A phenylalanine set between two prolines in a loop marks this site on the target, a DUF695 domain-containing protein from Cytophagales. The binder is a nanobody, and both chains are numbered sequentially. However plausible, the structures and binding effects here are all computed, not measured.

Target sequence: MTHPFYEFTIHNEALRFEFISVSQRVIRKVIVYQKLPFPNAYNLALGDIDEQGKADFEVTSDNGDRDYILATVIQTLIAFFEKHPRATVFITGSTPSRTRLYQAVIARELAEIQKRFEISGVTEMGDEPFRKGAPYKAFVISPK

Starting binder: EVQLVESGGGLVQAGGSLRLSCVASGISIKDNMLAWYRQPPGNERDWVATILFEIIIYADSVKGRFTVSRDNAKNTLYLQMNSLEPEDTATYYCWDFRSDIWGQGTLVTVSS

Computed backbone of the complex, before any changes:
Amino acid sequence: MTHPFYEFTIHNEALRFEFISVSQRVIRKVIVYQKLPFPNAYNLALGDIDEQGKADFEVTSDNGDRDYILATVIQTLIAFFEKHPRATVFITGSTPSRTRLYQAVIARELAEIQKRFEISGVTEMGDEPFRKGAPYKAFVISPK
Amino acid sequence: EVQLVESGGGLVQAGGSLRLSCVASGISIKDNMLAWYRQPPGNERDWVATILFEIIIYADSVKGRFTVSRDNAKNTLYLQMNSLEPEDTATYYCWDFRSDIWGQGTLVTVSS
């Protein structure tokens, strides 16, 4: 978690974070923490911002900078939990393949993520502590 | 196109039971986060319960009295309401988080 990350601007009481991904291309990106219907719960969504400033969370561009993106997401989680310390964050992809991508990234960095956060995977049997190789549908993150 | 259709509302005496249904089309209820809300007459919508995969979470006001279930073959979400009280009188809605689509609602009236 000491990997370099993109600087971001913070909006909406730490519910929206905007940054610029600079690698193969220059892509405006946004991270949004969307309030869920039950108390103290938010969905983390990563998206691209188009030329008109409109966010698209369904298709996000791969810019060859996965480690920078992960480090940036982790920094937004830290800032988010400073403002919302009792919150729980859910992560799921807009597609099953997107969810698999998130799972692979989490698995690779699991030890570093677990230094700051508790992370669980959601299965058809309920949620459990994250294990490499298990088939998850979503992820749940909370501060330690 | 996502559509949600609630049914099963009606008039019931206090202490009674009622089961609501929400039939979904355009999404699979097993793969999406869905919720039940209710709107008492003249008031704002209140959250009742949420289902996400096998996780079911209830509002404190209904916990122990209401049960969410689903039938994946019929793509239908259920709300079993027991020990009904006059305060449970409301129009009940189902809602899909991802599409932000609401059903049209079904009225439940609990008489004393």

The binder's framework Trp47 lies against that loop's Pro37, Phe38 and Pro39, and Trp95 in CDR3 also meets Pro37. CDR2 reaches across to the target strands carrying Val122 and Lys137. Each step makes swaps in the parent sequence, the best design so far.

The first step pairs F53Y and I57K in CDR2, where Phe53 touches target Lys137 and Ile57 touches target Phe38. The predicted effect is a wash, and the parent stays. Tyr53 adds target Ala138, while Lys57 still meets Phe38, perhaps through its hydrocarbon stem.

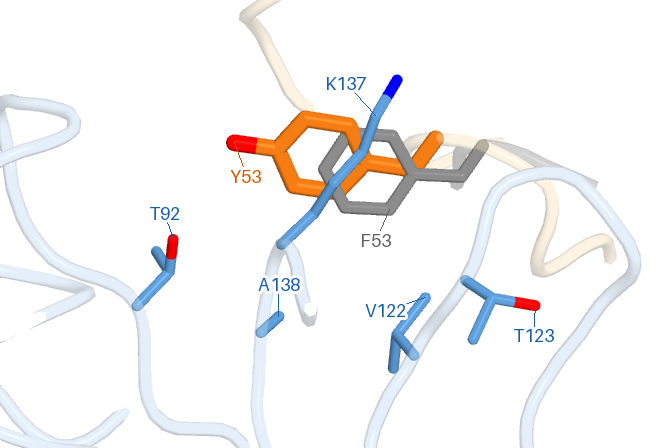
F53Y near target Lys137 and Ala138, with the old side chain gray, the new one orange and target residues blue. Here and below, any dashes link polar atoms that lie close in one sampled model; the text counts only contacts that most of the models share.

Next, F53Y comes with T50A, which trims a CDR2 threonine resting on target Pro37 and Phe38. Introducing the pair is expected to lower binding, and it is dropped. No reliable pose emerges, but alanine may leave a gap against the loop.

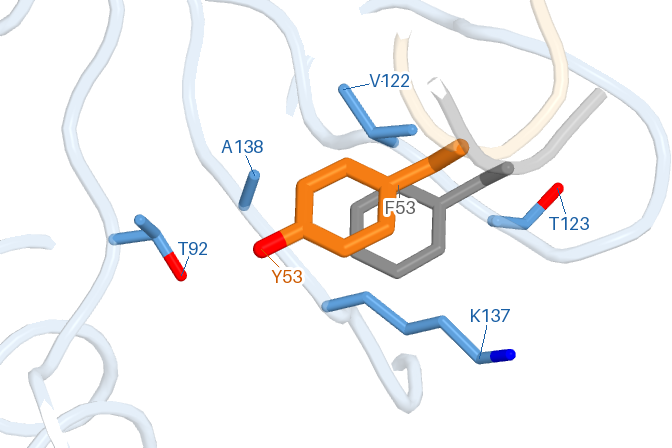
F53Y laid onto the earlier pose, near target Val122 and Lys137.

E54A shortens a CDR2 glutamate lying against target Glu124. In the prediction, this binder far outperforms the parent sequence and replaces it. Ala54 touches target Glu124 and Met125, and Phe53 gains Ala138, although binder Met33 and Thr50 leave Pro37 and Arg98 loses its salt bridge to target Glu58. Relief of repulsion between neighboring glutamates probably outweighs those losses.

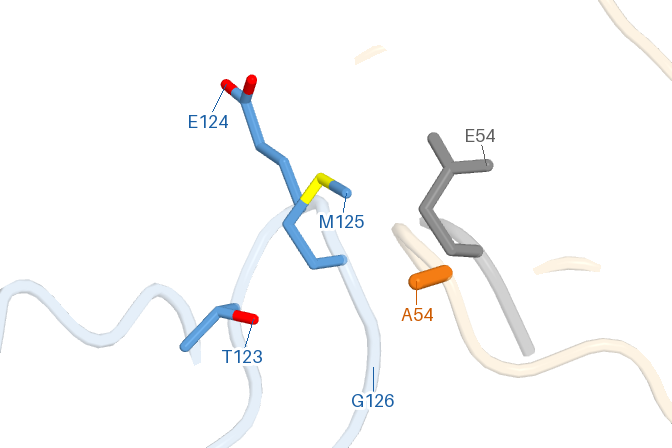
E54A beside target Glu124 and Met125.

F53Y is now joined by I57F. Phe53 sits on target Val122, Lys137 and Ala138, and Ile57 on Phe38. The computed verdict is impairment, so neither swap stays. Tyr53 loses Ala138, Phe57 keeps Phe38, and binder Ile55 picks up target Asp127. These small shifts do not clearly explain the decline.

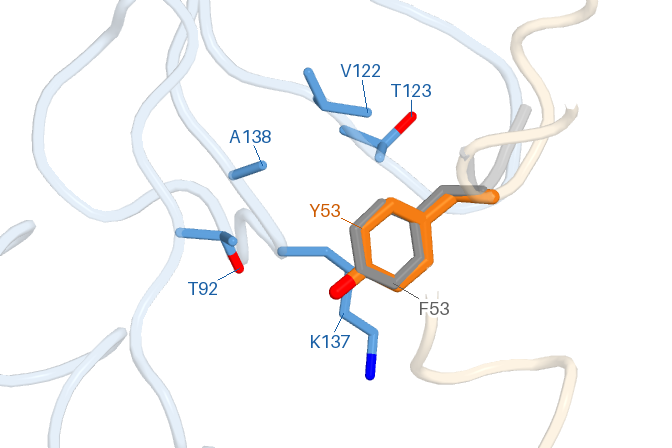
F53Y near target Val122, Lys137 and Ala138.

F53D and I57F change the same residues, facing target Lys137 and Phe38 respectively. The swaps are predicted to lower binding sharply and are discarded, with no dependable pose. Aspartate might seem a partner for lysine, but it probably cannot replace a ring covering valine and the lysine's nonpolar stem.

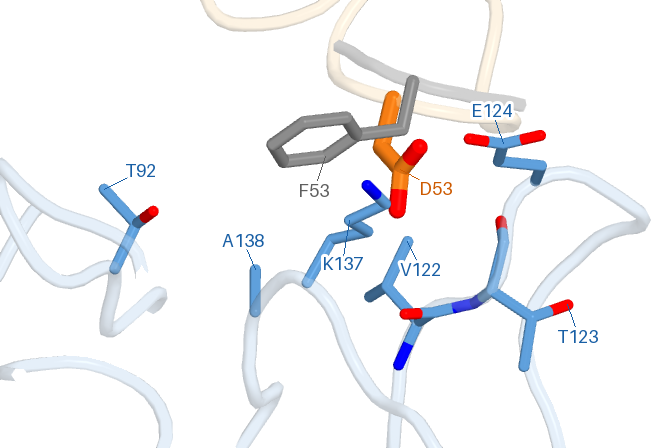
F53D laid onto the earlier pose, near target Val122 and Lys137.

The next step combines F53Y and I57L with M33F, at a CDR1 methionine touching target Leu36. As modelled, the binder falls far short of the parent, which stands. Its placement is uncertain. A rigid ring may fit poorly where flexible methionine sat, though no swap is isolated.

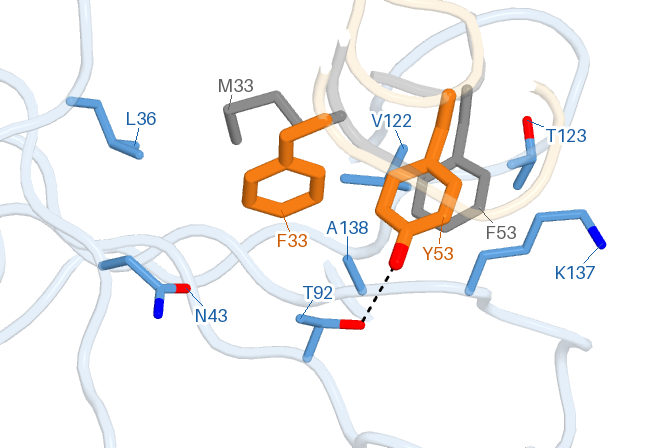
F53Y and M33F with target Leu36, Asn43, Val122 and Lys137.

T50Y alone enlarges the binder threonine that meets target Phe38. Severe impairment is predicted, and threonine stays. There is no trustworthy pose to inspect, but the space beside the loop may be too tight for tyrosine.

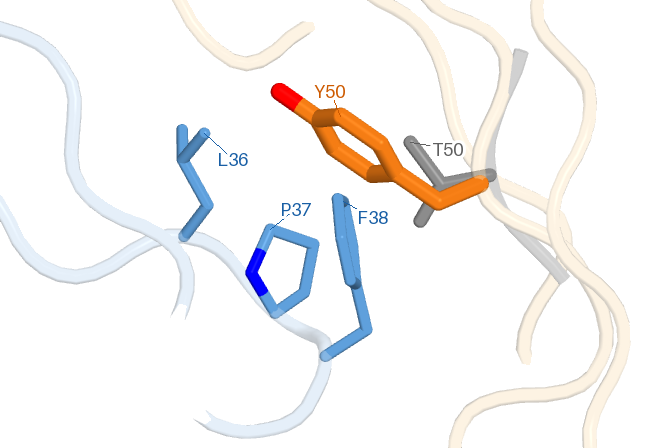
T50Y beside target Leu36, Pro37 and Phe38.

T50E puts a charge at the same contact with target Phe38. Introducing it is expected to weaken binding greatly, so it is set aside. The complex is unresolved, though burying a carboxylate against a nonpolar loop would plausibly be costly.

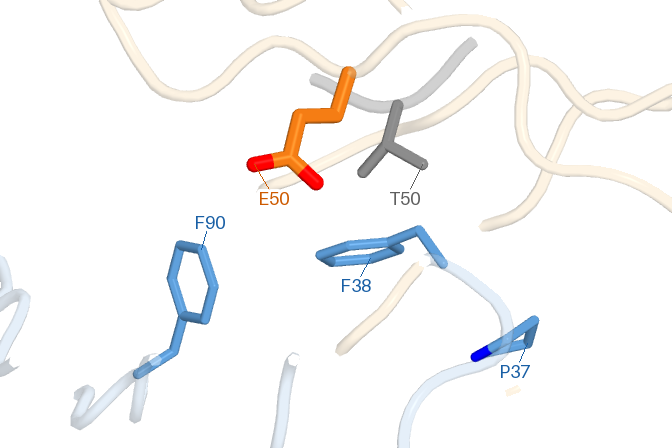
T50E near target Pro37, Phe38 and Phe90.

F53Y returns with I55L, at a CDR2 isoleucine that shares target Val122 with Phe53. The modelled binder outperforms the parent sequence, and both swaps carry forward. Tyr53 holds target Val122 and Lys137, Leu55 meets Asp127, and binder Leu52 gains Thr92. Leucine branches farther from the backbone, which may let CDR2 settle differently, but credit belongs to the pair.

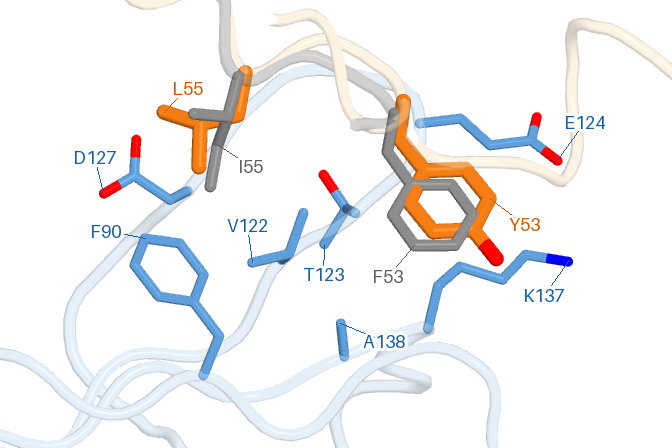
F53Y and I55L with target Val122, Asp127 and Lys137.

I29V and N32H alter CDR1 residues with no lasting target contact, while the accompanying I57F alters the isoleucine on target Phe38. The prediction is an improvement, and all three join the parent. Val29 and His32 still lack steady contacts, whereas Phe57 spans target Phe38 and Phe90. An aromatic cluster is a likely contributor, although indirect CDR1 effects remain possible.

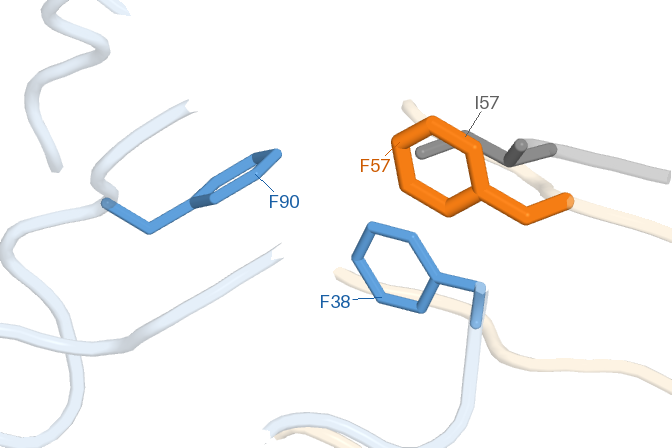
I57F with target Phe38 and Phe90.

L52G removes the CDR2 side chain on target Thr92, and A54L enlarges the one now on Met125. Together they are predicted to cut binding steeply, and neither is kept. No pose is convincing. Glycine may loosen the loop, or leucine may crowd the target.

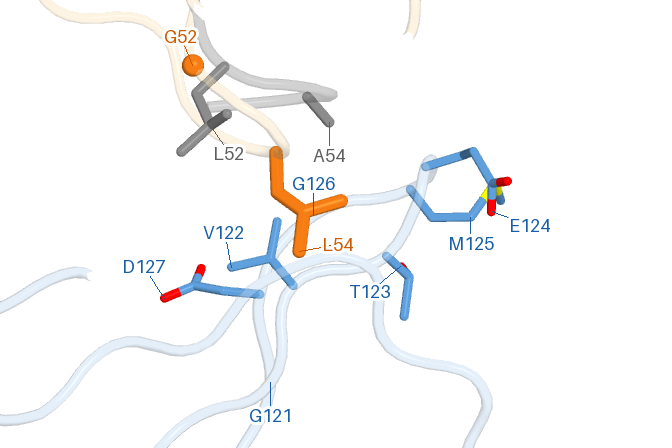
A54L and L52G laid onto the earlier pose, near target Val122, Glu124 and Met125.

F57I restores isoleucine in place of the ring touching target Phe38 and Phe90. The computed binder underperforms the parent by a wide margin, so Phe57 stays. Ile57 reaches only Phe38, and a new contact from binder Leu55 to Phe90 apparently fails to compensate. This isolates the ring's value in the present sequence. Its earlier appearances in losing pairs suggest that the surrounding residues matter too.

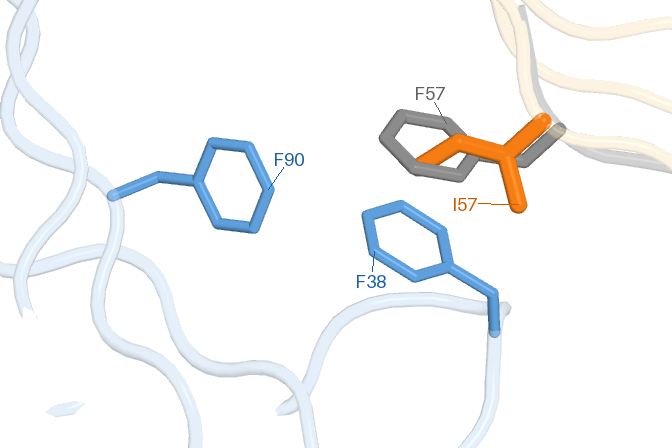
F57I with target Phe38 and Phe90.

L52R, L55Y and R98E come together. In the parent, Leu52 meets target Thr92, Leu55 covers Val122, Gly126 and Asp127, and Arg98 in CDR3 again pairs with Glu58. The forecast is heavy impairment, and the set is dropped. Without a credible pose the cause is open: repulsion from Glu58, a buried arginine or a bulky tyrosine could each contribute.

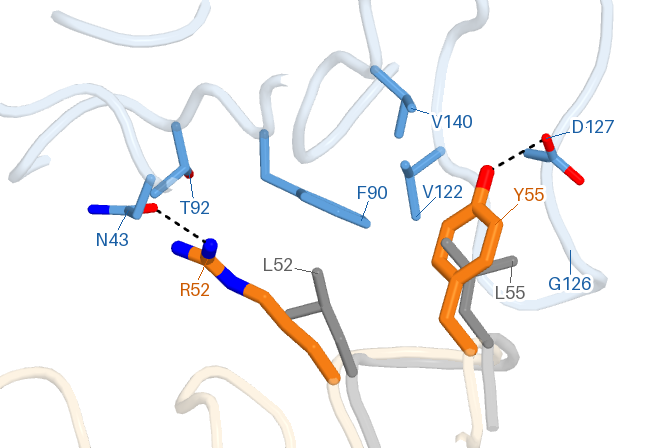
L55Y and L52R near target Thr92, Val122 and Asp127.

T50R and L52V change the contacts with target Phe38 and Thr92, while F97L replaces a CDR3 ring lying on target Gln34, Leu36 and Asn43. Introducing them is expected to lower binding drastically, leaving the parent in place. The binder has no well-defined position. Arginine may be too large at position 50, though the other swaps could share the blame.

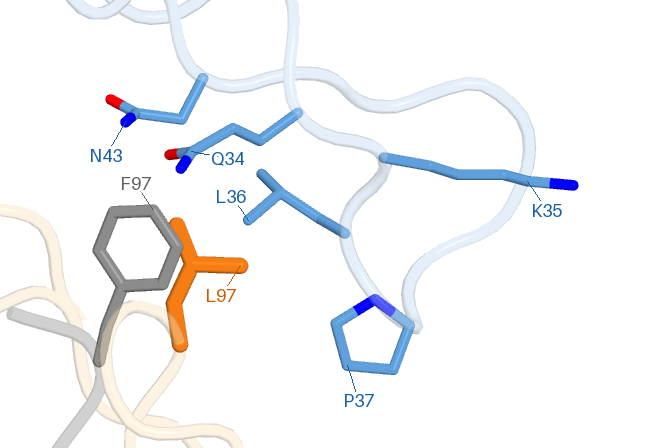
F97L near target Gln34, Leu36 and Asn43.

M33Y and F97Y put tyrosines at the binder positions that share target Leu36. The modelled binder trails the parent badly and is not retained. Both tyrosines keep Leu36, with hydrogen bonds from Tyr33 to target Asn43 and from Tyr97 to Gln34. However, residue 97 loses Asn43 and binder Leu52 leaves Thr92. The new bonds may not repay the disturbed packing and the cost of stripping water from polar groups.

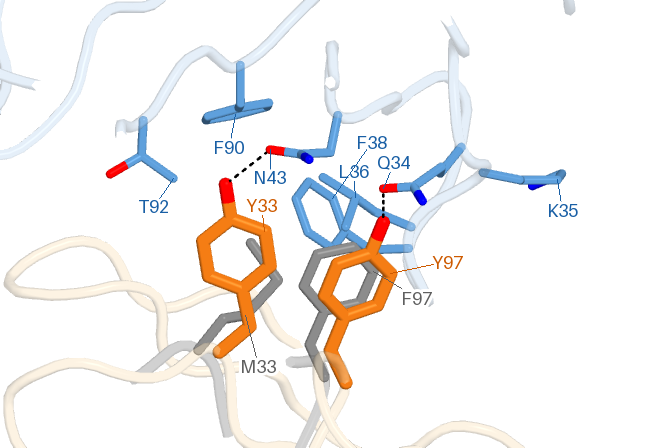
F97Y and M33Y with target Gln34, Leu36 and Asn43.

A54G and L55V shrink the binder residues lying along target Val122 and Met125 to Asp127. A large impairment is predicted, and the parent holds. Gly54 makes a backbone hydrogen bond with target Thr123, Val55 keeps leucine's partners, and binder Tyr37 and Trp47 gain interactions with target Pro37. Yet Leu52 loses target Thr92 and the Arg98 salt bridge breaks, suggesting that a looser CDR2 shifts the whole binder.

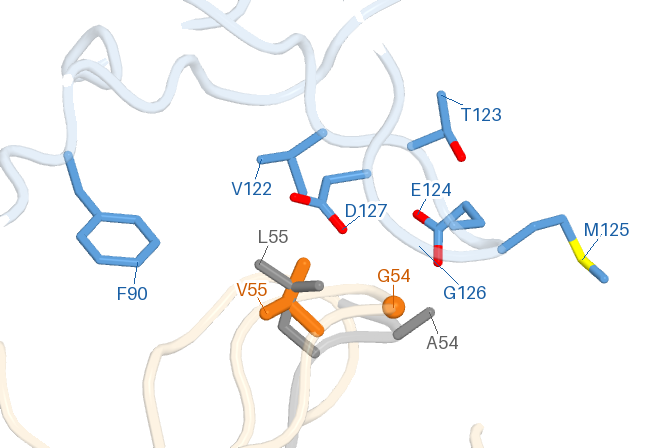
L55V and A54G along target Val122, Thr123, Met125 and Asp127.

S28N changes a CDR1 serine with no steady target partner, and F97L changes the ring on target Gln34, Leu36 and Asn43. The pair is predicted to lower binding and is left out. Asn28 finds no partner either, and Leu97 loses Gln34, although binder Tyr37 gains target Pro37. Leucine probably covers this patch less fully than phenylalanine.

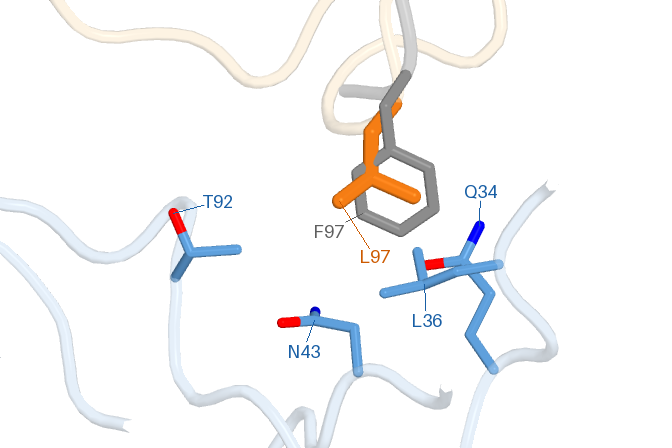
F97L with target Gln34, Leu36, Asn43 and Thr92.

The best design carries I29V, N32H, F53Y, E54A, I55L and I57F. It is predicted to bind far better than the start, with a confidently modelled interface.

Final binder: EVQLVESGGGLVQAGGSLRLSCVASGISVKDHMLAWYRQPPGNERDWVATILYALIFYADSVKGRFTVSRDNAKNTLYLQMNSLEPEDTATYYCWDFRSDIWGQGTLVTVSS

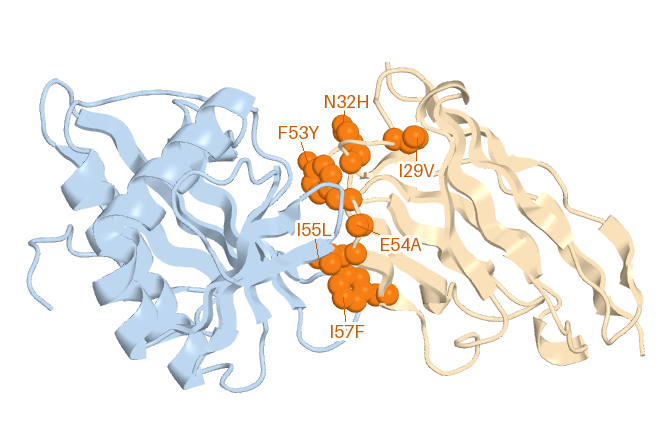
The final complex, with the target pale blue, the binder pale orange and side chains that differ from the start as orange spheres.

The predictions favor a largely nonpolar grip on the target loop from Leu36 to Pro39. Binder Trp47 and Trp95, never varied, sit against it, alongside a compact threonine at 50 and a flexible methionine at 33. Phenylalanine is preferred at 57, where it links target Phe38 and Phe90, and at 97, where it covers Gln34, Leu36 and Asn43. Elsewhere in CDR2, the favored arrangement is a small, neutral alanine at 54, an aromatic ring at 53 and leucines at 52 and 55. Binder Arg98 adds a salt bridge to target Glu58.

Single swaps argue most clearly against glutamate at 54, tyrosine or glutamate at 50, and giving up the ring at 57. Combined swaps also caution against aspartate at 53, glycines in CDR2, and trading close packing for extra hydrogen bonds.